Q: The target is a BON domain-containing protein from Betaproteobacteria.

Target sequence: MAHQHGPGCQNRVSLKGSVTSVGIKVDDSIVTTRVKTALLSDADVKSLDIAVVTRNGEVQLSGFVDSQVQIDRANRLVEGVDGVSKVINELSIKK

Starting minibinder: SKKAKIKELKNLLKEFIKKQMERFLKKPDPSYYKKAFEAVRDTLREEAEKLGAKELLEIIDEIIDEIDYYEKNPGESPKELVKKIYKKYKKLN

Folding the sequences together gives this model.
């Protein structure tokens, strides 16, 4: 599994839905829990094997899904989670 | 606060259970949902243990046991399994 970051949609450090000042630490463990639970709850993503790493509200997704539609769905779902400032989507399509 | 975080974990789990049971009734697939509950248990484990709220993990294990029994004994209707799972759900209130 590749652990290299793909190109980011955003280059700035910022926190959506929270205070946007440099140096304010987001509770990454609860954000990870929210993100993983949201992904497990979604009927259309249909993957139990998505790995989630959160650092300062920036969420990296990795693992395998069945289609590009699922990749796009996961990205949108995670962008809407409280405490998520940026999504780095490194999901791959399983052949 | 600890109390607020525990309430959030309970709410996350409640919503997960409701969504899974609605979907199970439309297309029963006990093997898939057993794995889904195992995954949410693993997702919640670290926070639940930190907060001293391991009863949430016990409730999930009871749900997994009910699905496992249903999978091995298919005479029970999907609706009957969902009723048993909602009895466990009520422990989260």
């Amino acid at each position: 599994m590749a652990h290299q970051h793909g190109p980011g949609c955003q280059n700035r450090v910022s926190l959506k839905g929270s205070v946007t000042s440099v140096g304010i630490k987001v509770d990454d463990s609860i954000v990870t829990t929210r993100v993983k639970t949201a992904l497990l709850s979604d009927a259309d993503v249909k993957s139990l094997d998505i790995a989630v790493v959160t650092r300062n509200g920036e969420v990296q997704l990795s693992g395998f899904v069945d289609s590009q539609v699922q990749i796009d769905r996961a990205n949108r779902l995670v962008e809407g989670v409280d405490g998520v400032s940026k999504v780095i989507n490194e999901l791959s399509i399983k052949k | 606060s600890k109390k607020a975080k525990i309430k959030e974990l309970k709410n996350l789990l409640k919503e997960f259970i409701k969504k899974q049971m609605e979907r199970f009734l439309k297309k029963p697939d006990p093997s898939y949902y057993k794995k889904a509950f195992e995954a949410v248990r693993d997702t919640l484990r670290e926070e639940a243990e930190k907060l001293g709220a391991k009863e949430l993990l016990e409730i999930i294990d009871e749900i997994i046991d009910e699905i496992d029994y249903y999978e091995k004994n298919p005479g029970e209707s999907p609706k009957e399994l969902v009723k048993k799972i909602y009895k466990k759900y009520k422990k989260l209130n």

A: Every structure and binding outcome here is a computed prediction, not a measurement.

Q: What do the binder mutations R23Q and A36N do in the first round?

A: The design scores level with the starting sequence, which remains the parent. Q23 still touches target A43 but loses arginine's hydrogen bond to the target's S41 backbone, suggesting that bond is dispensable. N36, like alanine, only grazes target L48.

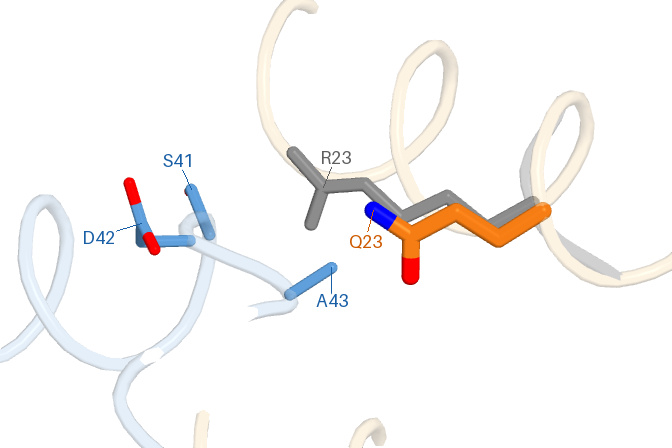
R23Q beside target S41, D42 and A43, with the old side chain gray, the new one orange and target residues blue. Here and below, any dashes link polar atoms that lie close in one sampled model; the text follows the consensus of the predictions, so the two can differ.

Q: And F16P with A36G?

A: A large predicted loss. In the binder's first helix, F16 covers target L40 and S41, whereas proline reaches only target T37. Proline and glycine also tend to destabilize helices, which may contribute.

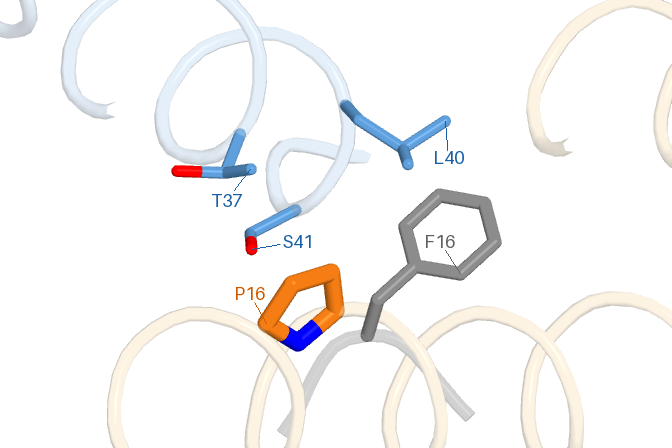
F16P near target T37, L40 and S41.

Q: How about K35L and E47M, in the second helix?

A: They score far below the parent sequence. Methionine still rests against target S29 but loses glutamate's hydrogen bond to it, and the binder shifts. Position 35 hardly reaches target L48 either way.

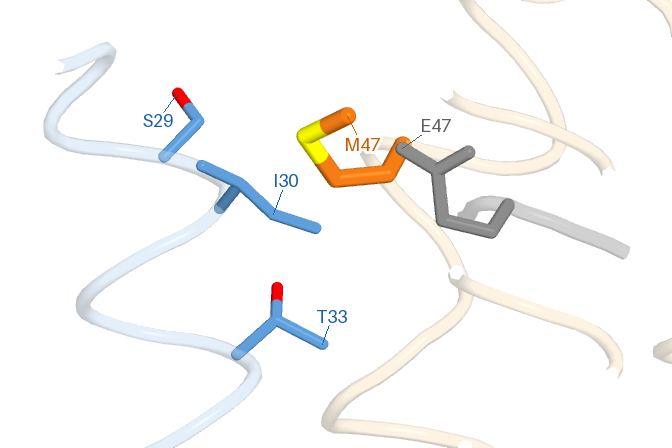
E47M with target S29, I30 and T33.

Q: What follows from L12A and E47N?

A: A much poorer predicted binder, with no reliable placement on the target. Shortening both side chains may undermine L12's contact with target T37 and E47's bond to target S29.

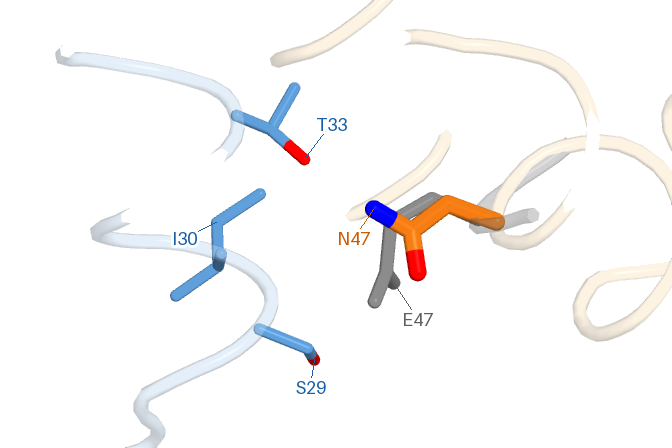
E47N overlaid on the parent's pose, by target S29, I30 and T33.

Q: Next, A36K and V40I?

A: A predicted gain, and both enter the parent sequence. Lysine's long, amine-tipped chain hydrogen-bonds to the backbone of target L40 and D42, which alanine cannot do. Isoleucine keeps valine's contact with target L40 and adds target T37. Either could be responsible, even as binder Y32 leaves target L48.

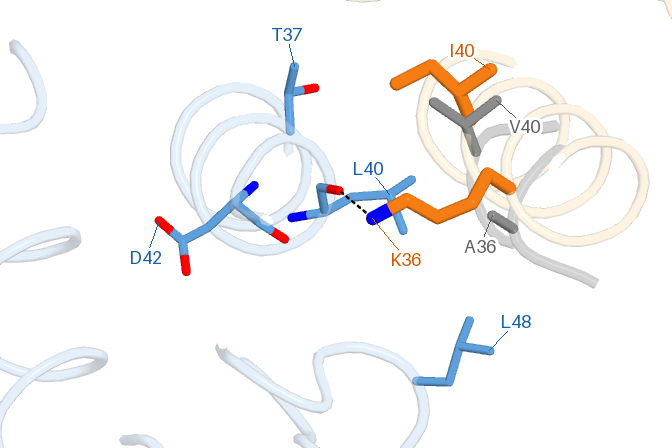
V40I and A36K among target T37, L40, D42 and L48.

Q: What about E8T, L12Y and T43L?

A: This variant scores far below its parent and finds no dependable position. Threonine cannot reproduce E8's salt bridge to target R34, and the larger residues may crowd the target helix around T33 and T37.

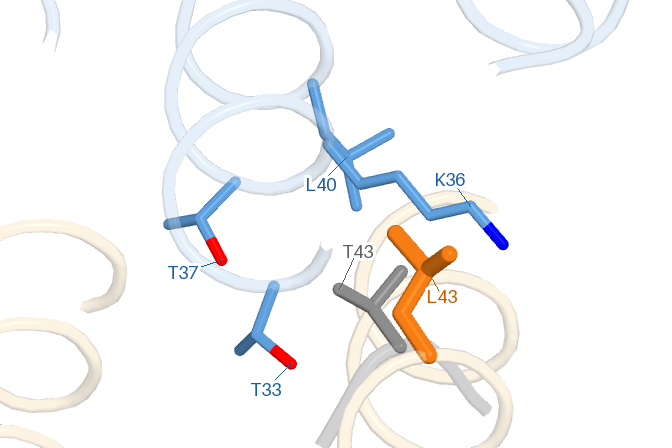
T43L superimposed on the parent's pose, near target T33, K36, T37 and L40.

Q: And a round with Q20N, R23H and L44F?

A: The result is a better predicted binder, so all three are carried forward. N20 hydrogen-bonds to the target's L40 backbone, which glutamine only brushed, and the larger F44 settles against target T33. H23 keeps target A43 but drops the bond to target S41, while binder Y32 regains target L48. The credit cannot be divided.

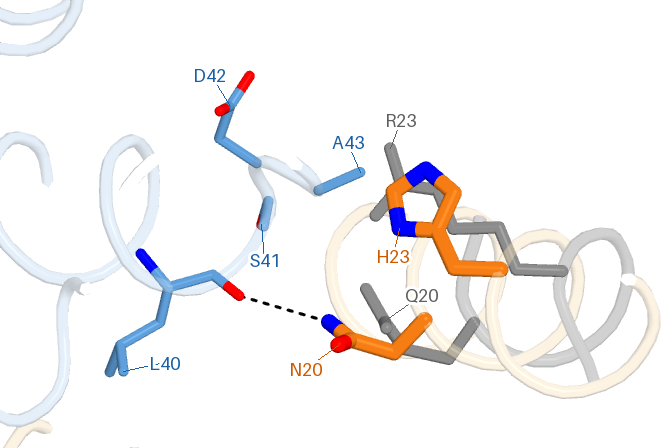
R23H and Q20N alongside target L40, S41, D42 and A43.

Q: What if F16P comes with T43V?

A: That is a predicted loss. Valine preserves threonine's contacts with target T33 and K36, so proline seems the likelier cause. It trades target L40 for T37, while binder L12 and I40 both lose that threonine.

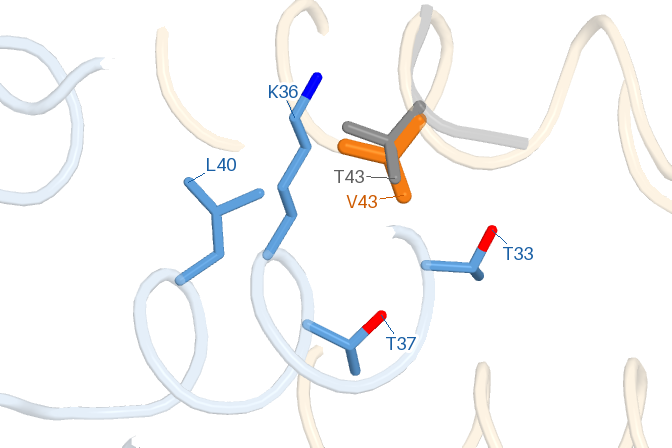
T43V by target T33, K36, T37 and L40, with the old binder laid onto the new pose.

Q: How do H23R and K36N fare?

A: They score far below the parent. Arginine recovers its bond to target S41, and N36 still bonds to the target's L40 backbone. However, lysine's packing against that leucine disappears, as does binder N20's hydrogen bond, suggesting that one bond there is not enough.

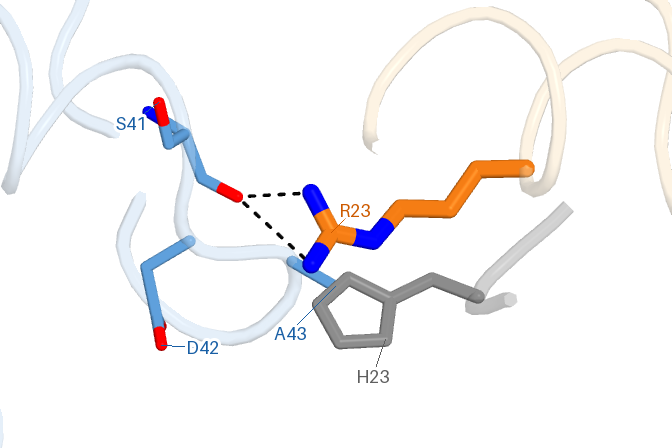
H23R next to target S41, D42 and A43.

Q: What about K5S, E8S and I40L?

A: The predicted loss is large. The short, neutral serines give up salt bridges to target D27 and R34, a plausible cause. Leucine keeps isoleucine's partners, though binder N20 loses its hydrogen bond.

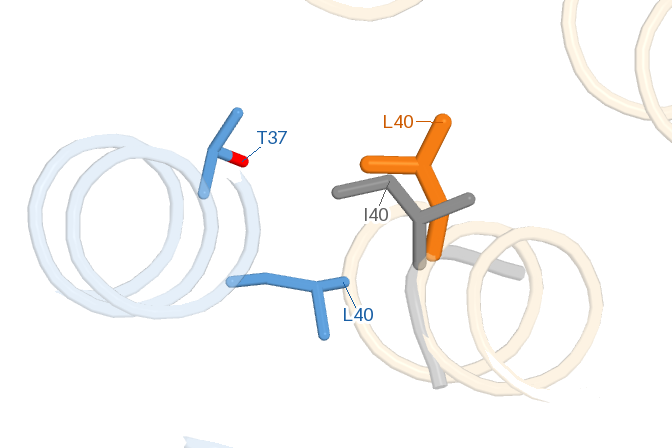
I40L facing target T37 and L40.

Q: And H23Q with E47Q?

A: Predicted binding is essentially unchanged, and the parent stays. Q23 adds a bond to the target's S41 backbone. Q47 keeps the bond to target S29, touches target I30 and removes a negative charge near target D27, so that charge appears unnecessary.

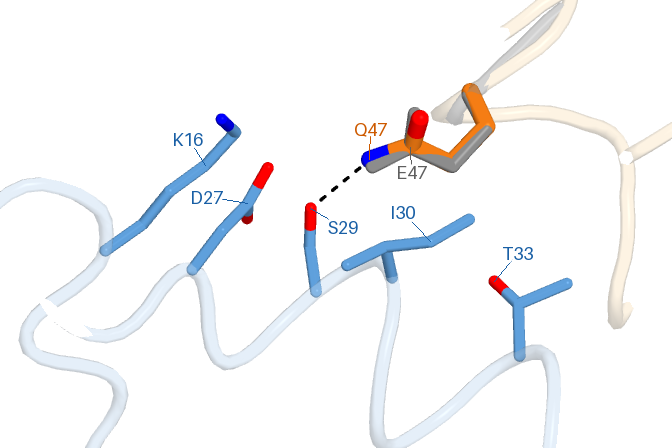
E47Q amid target K16, D27, S29, I30 and T33, with the old binder overlaid on the new pose.

Q: What happens with N20Q, H23R and K36A?

A: Restoring these starting residues gives a poorer predicted binder. Both hydrogen bonds to the target's L40 backbone vanish, and arginine's renewed bond to target S41 apparently cannot compensate.

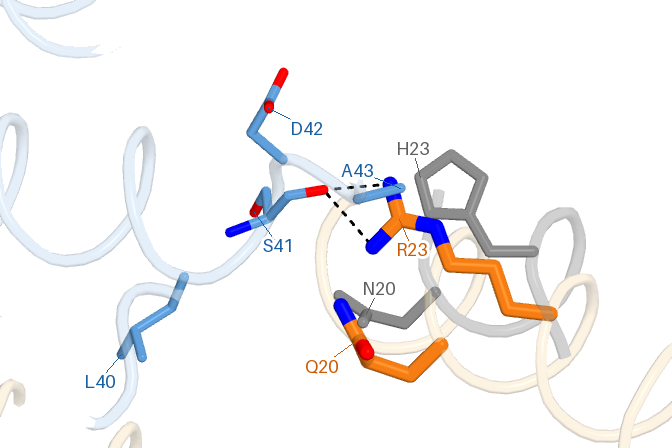
H23R and N20Q near target L40, S41, D42 and A43.

Q: Next, E8Q, L9Y and E47Y?

A: The design scores far below the parent. Y9 adds packing on target I30 and T33, but Q8 reduces the salt bridge with target R34 to a hydrogen bond, and Y47 no longer bonds to target S29. Those polar losses may outweigh the added contact.

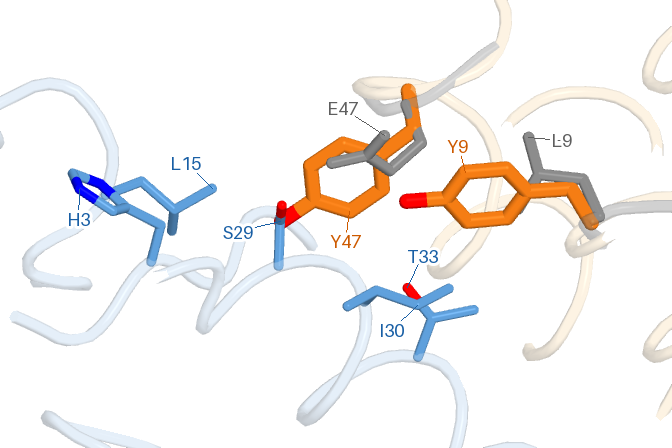
E47Y and L9Y with target H3, L15, S29, I30 and T33, the old binder superimposed on the new pose.

Q: How about K36W and T43Y?

A: A much poorer predicted binder. Tryptophan spreads across target L40, K46, S47 and L48, while tyrosine exchanges target T33 for L40. Neither binder position 36 nor N20 now bonds to the target backbone, and broader contact seems a poor substitute.

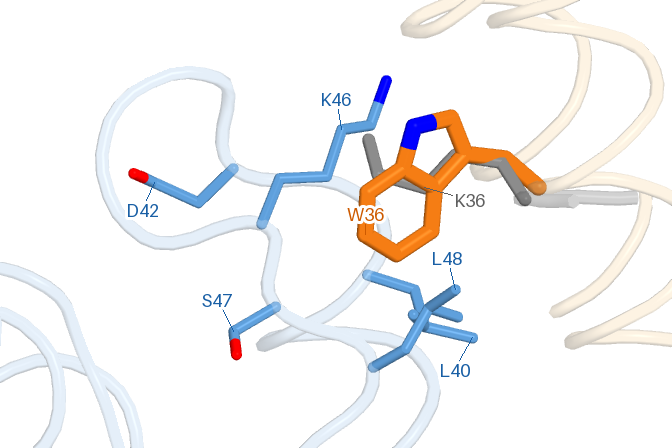
K36W beside target L40, D42, K46, S47 and L48.

Q: And E8R, K36H and F44L?

A: A large predicted loss, with no trustworthy placement. Arginine would face target R34 with a like charge, and the other mutations may weaken the hold on target L40 and T33.

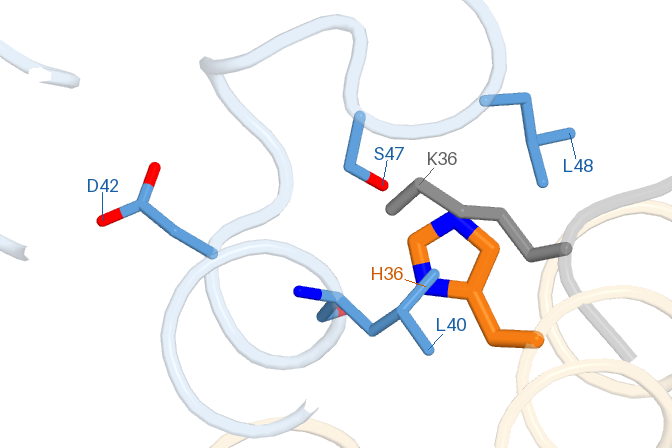
K36H near target L40, D42, S47 and L48.

Q: What comes of E8W and I40E?

A: They score below the parent. Tryptophan lies across target I30, T33 and R34 without a salt bridge. E40 hydrogen-bonds to target T37 but abandons target L40, whose greasy side chain probably suits isoleucine better.

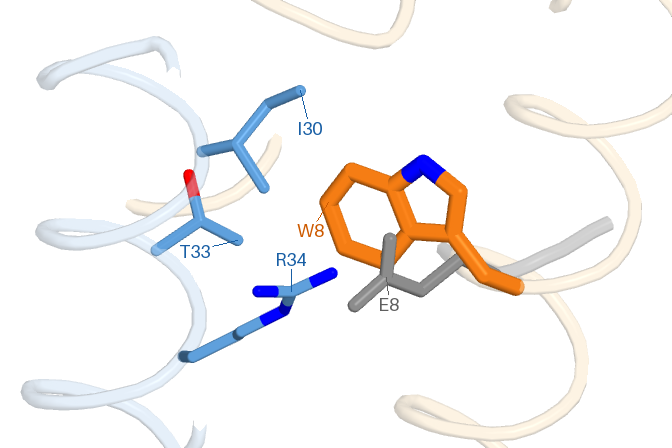
E8W against target I30, T33 and R34.

Q: What about A39G, F44M and E47K?

A: The predicted loss is large, although K47 forms a salt bridge with target D27 and still bonds to target S29. G39 and M44 largely withdraw from target L40 and T33, and binder N20 loses its bond, which together may outweigh the new charge pair.

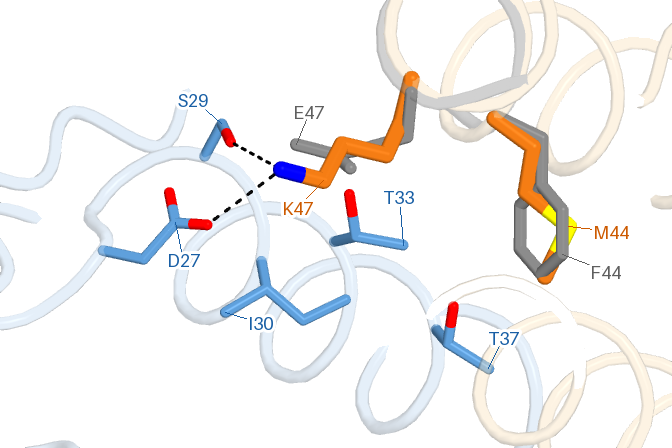
E47K and F44M with target D27, S29, I30, T33 and T37.

Q: And K5R, Y32S and K36S?

A: This is a poorer predicted binder. Arginine, though still positive, leaves target D27 for I30. Neither serine keeps steady contact with the target, probably being too short, and binder N20's bond goes too.

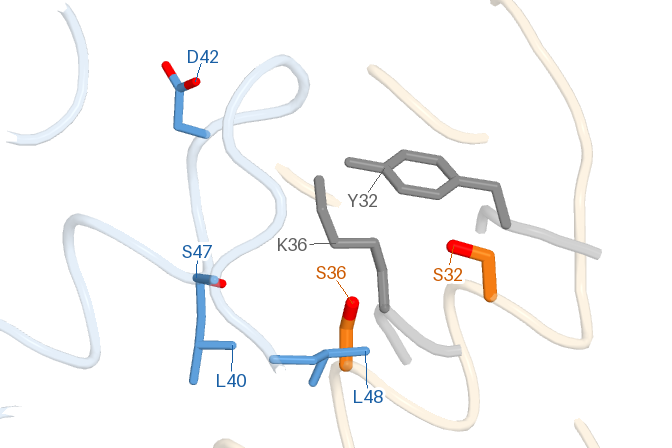
K36S and Y32S by target L40, D42, S47 and L48.

Q: Which design is best overall?

A: The one carrying Q20N, R23H, A36K, V40I and L44F, which scores far above the start and has a confidently predicted interface.

Final sequence: SKKAKIKELKNLLKEFIKKNMEHFLKKPDPSYYKKKFEAIRDTFREEAEKLGAKELLEIIDEIIDEIDYYEKNPGESPKELVKKIYKKYKKLN

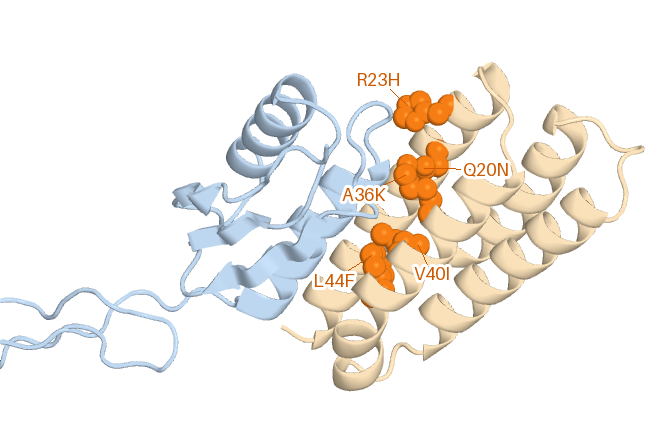
The whole final complex, target pale blue and binder pale orange, with side chains that differ from the start as orange spheres.

Q: What does this target want from a binder?

A: The predictions favor two helices gripping the target helix from S29 to S41, though mutations came in groups, so individual roles are inferred. Target L40 is central: binder F16, A39 and I40 give it nonpolar packing, while N20 and K36 donate hydrogen bonds to its backbone. Binder L12 and I40 cover target T37, the small T43 and aromatic F44 meet target T33, and Y32 reaches target L48.

Toward the other end, the predictions favor lysine at binder position 5 for target D27, glutamate at 8 for target R34, and glutamate or glutamine at 47 to bond with target S29. Position 23 appears tolerant. They disfavor proline or glycine in these helices, losing the salt bridges, and trading the backbone hydrogen bonds for bulk.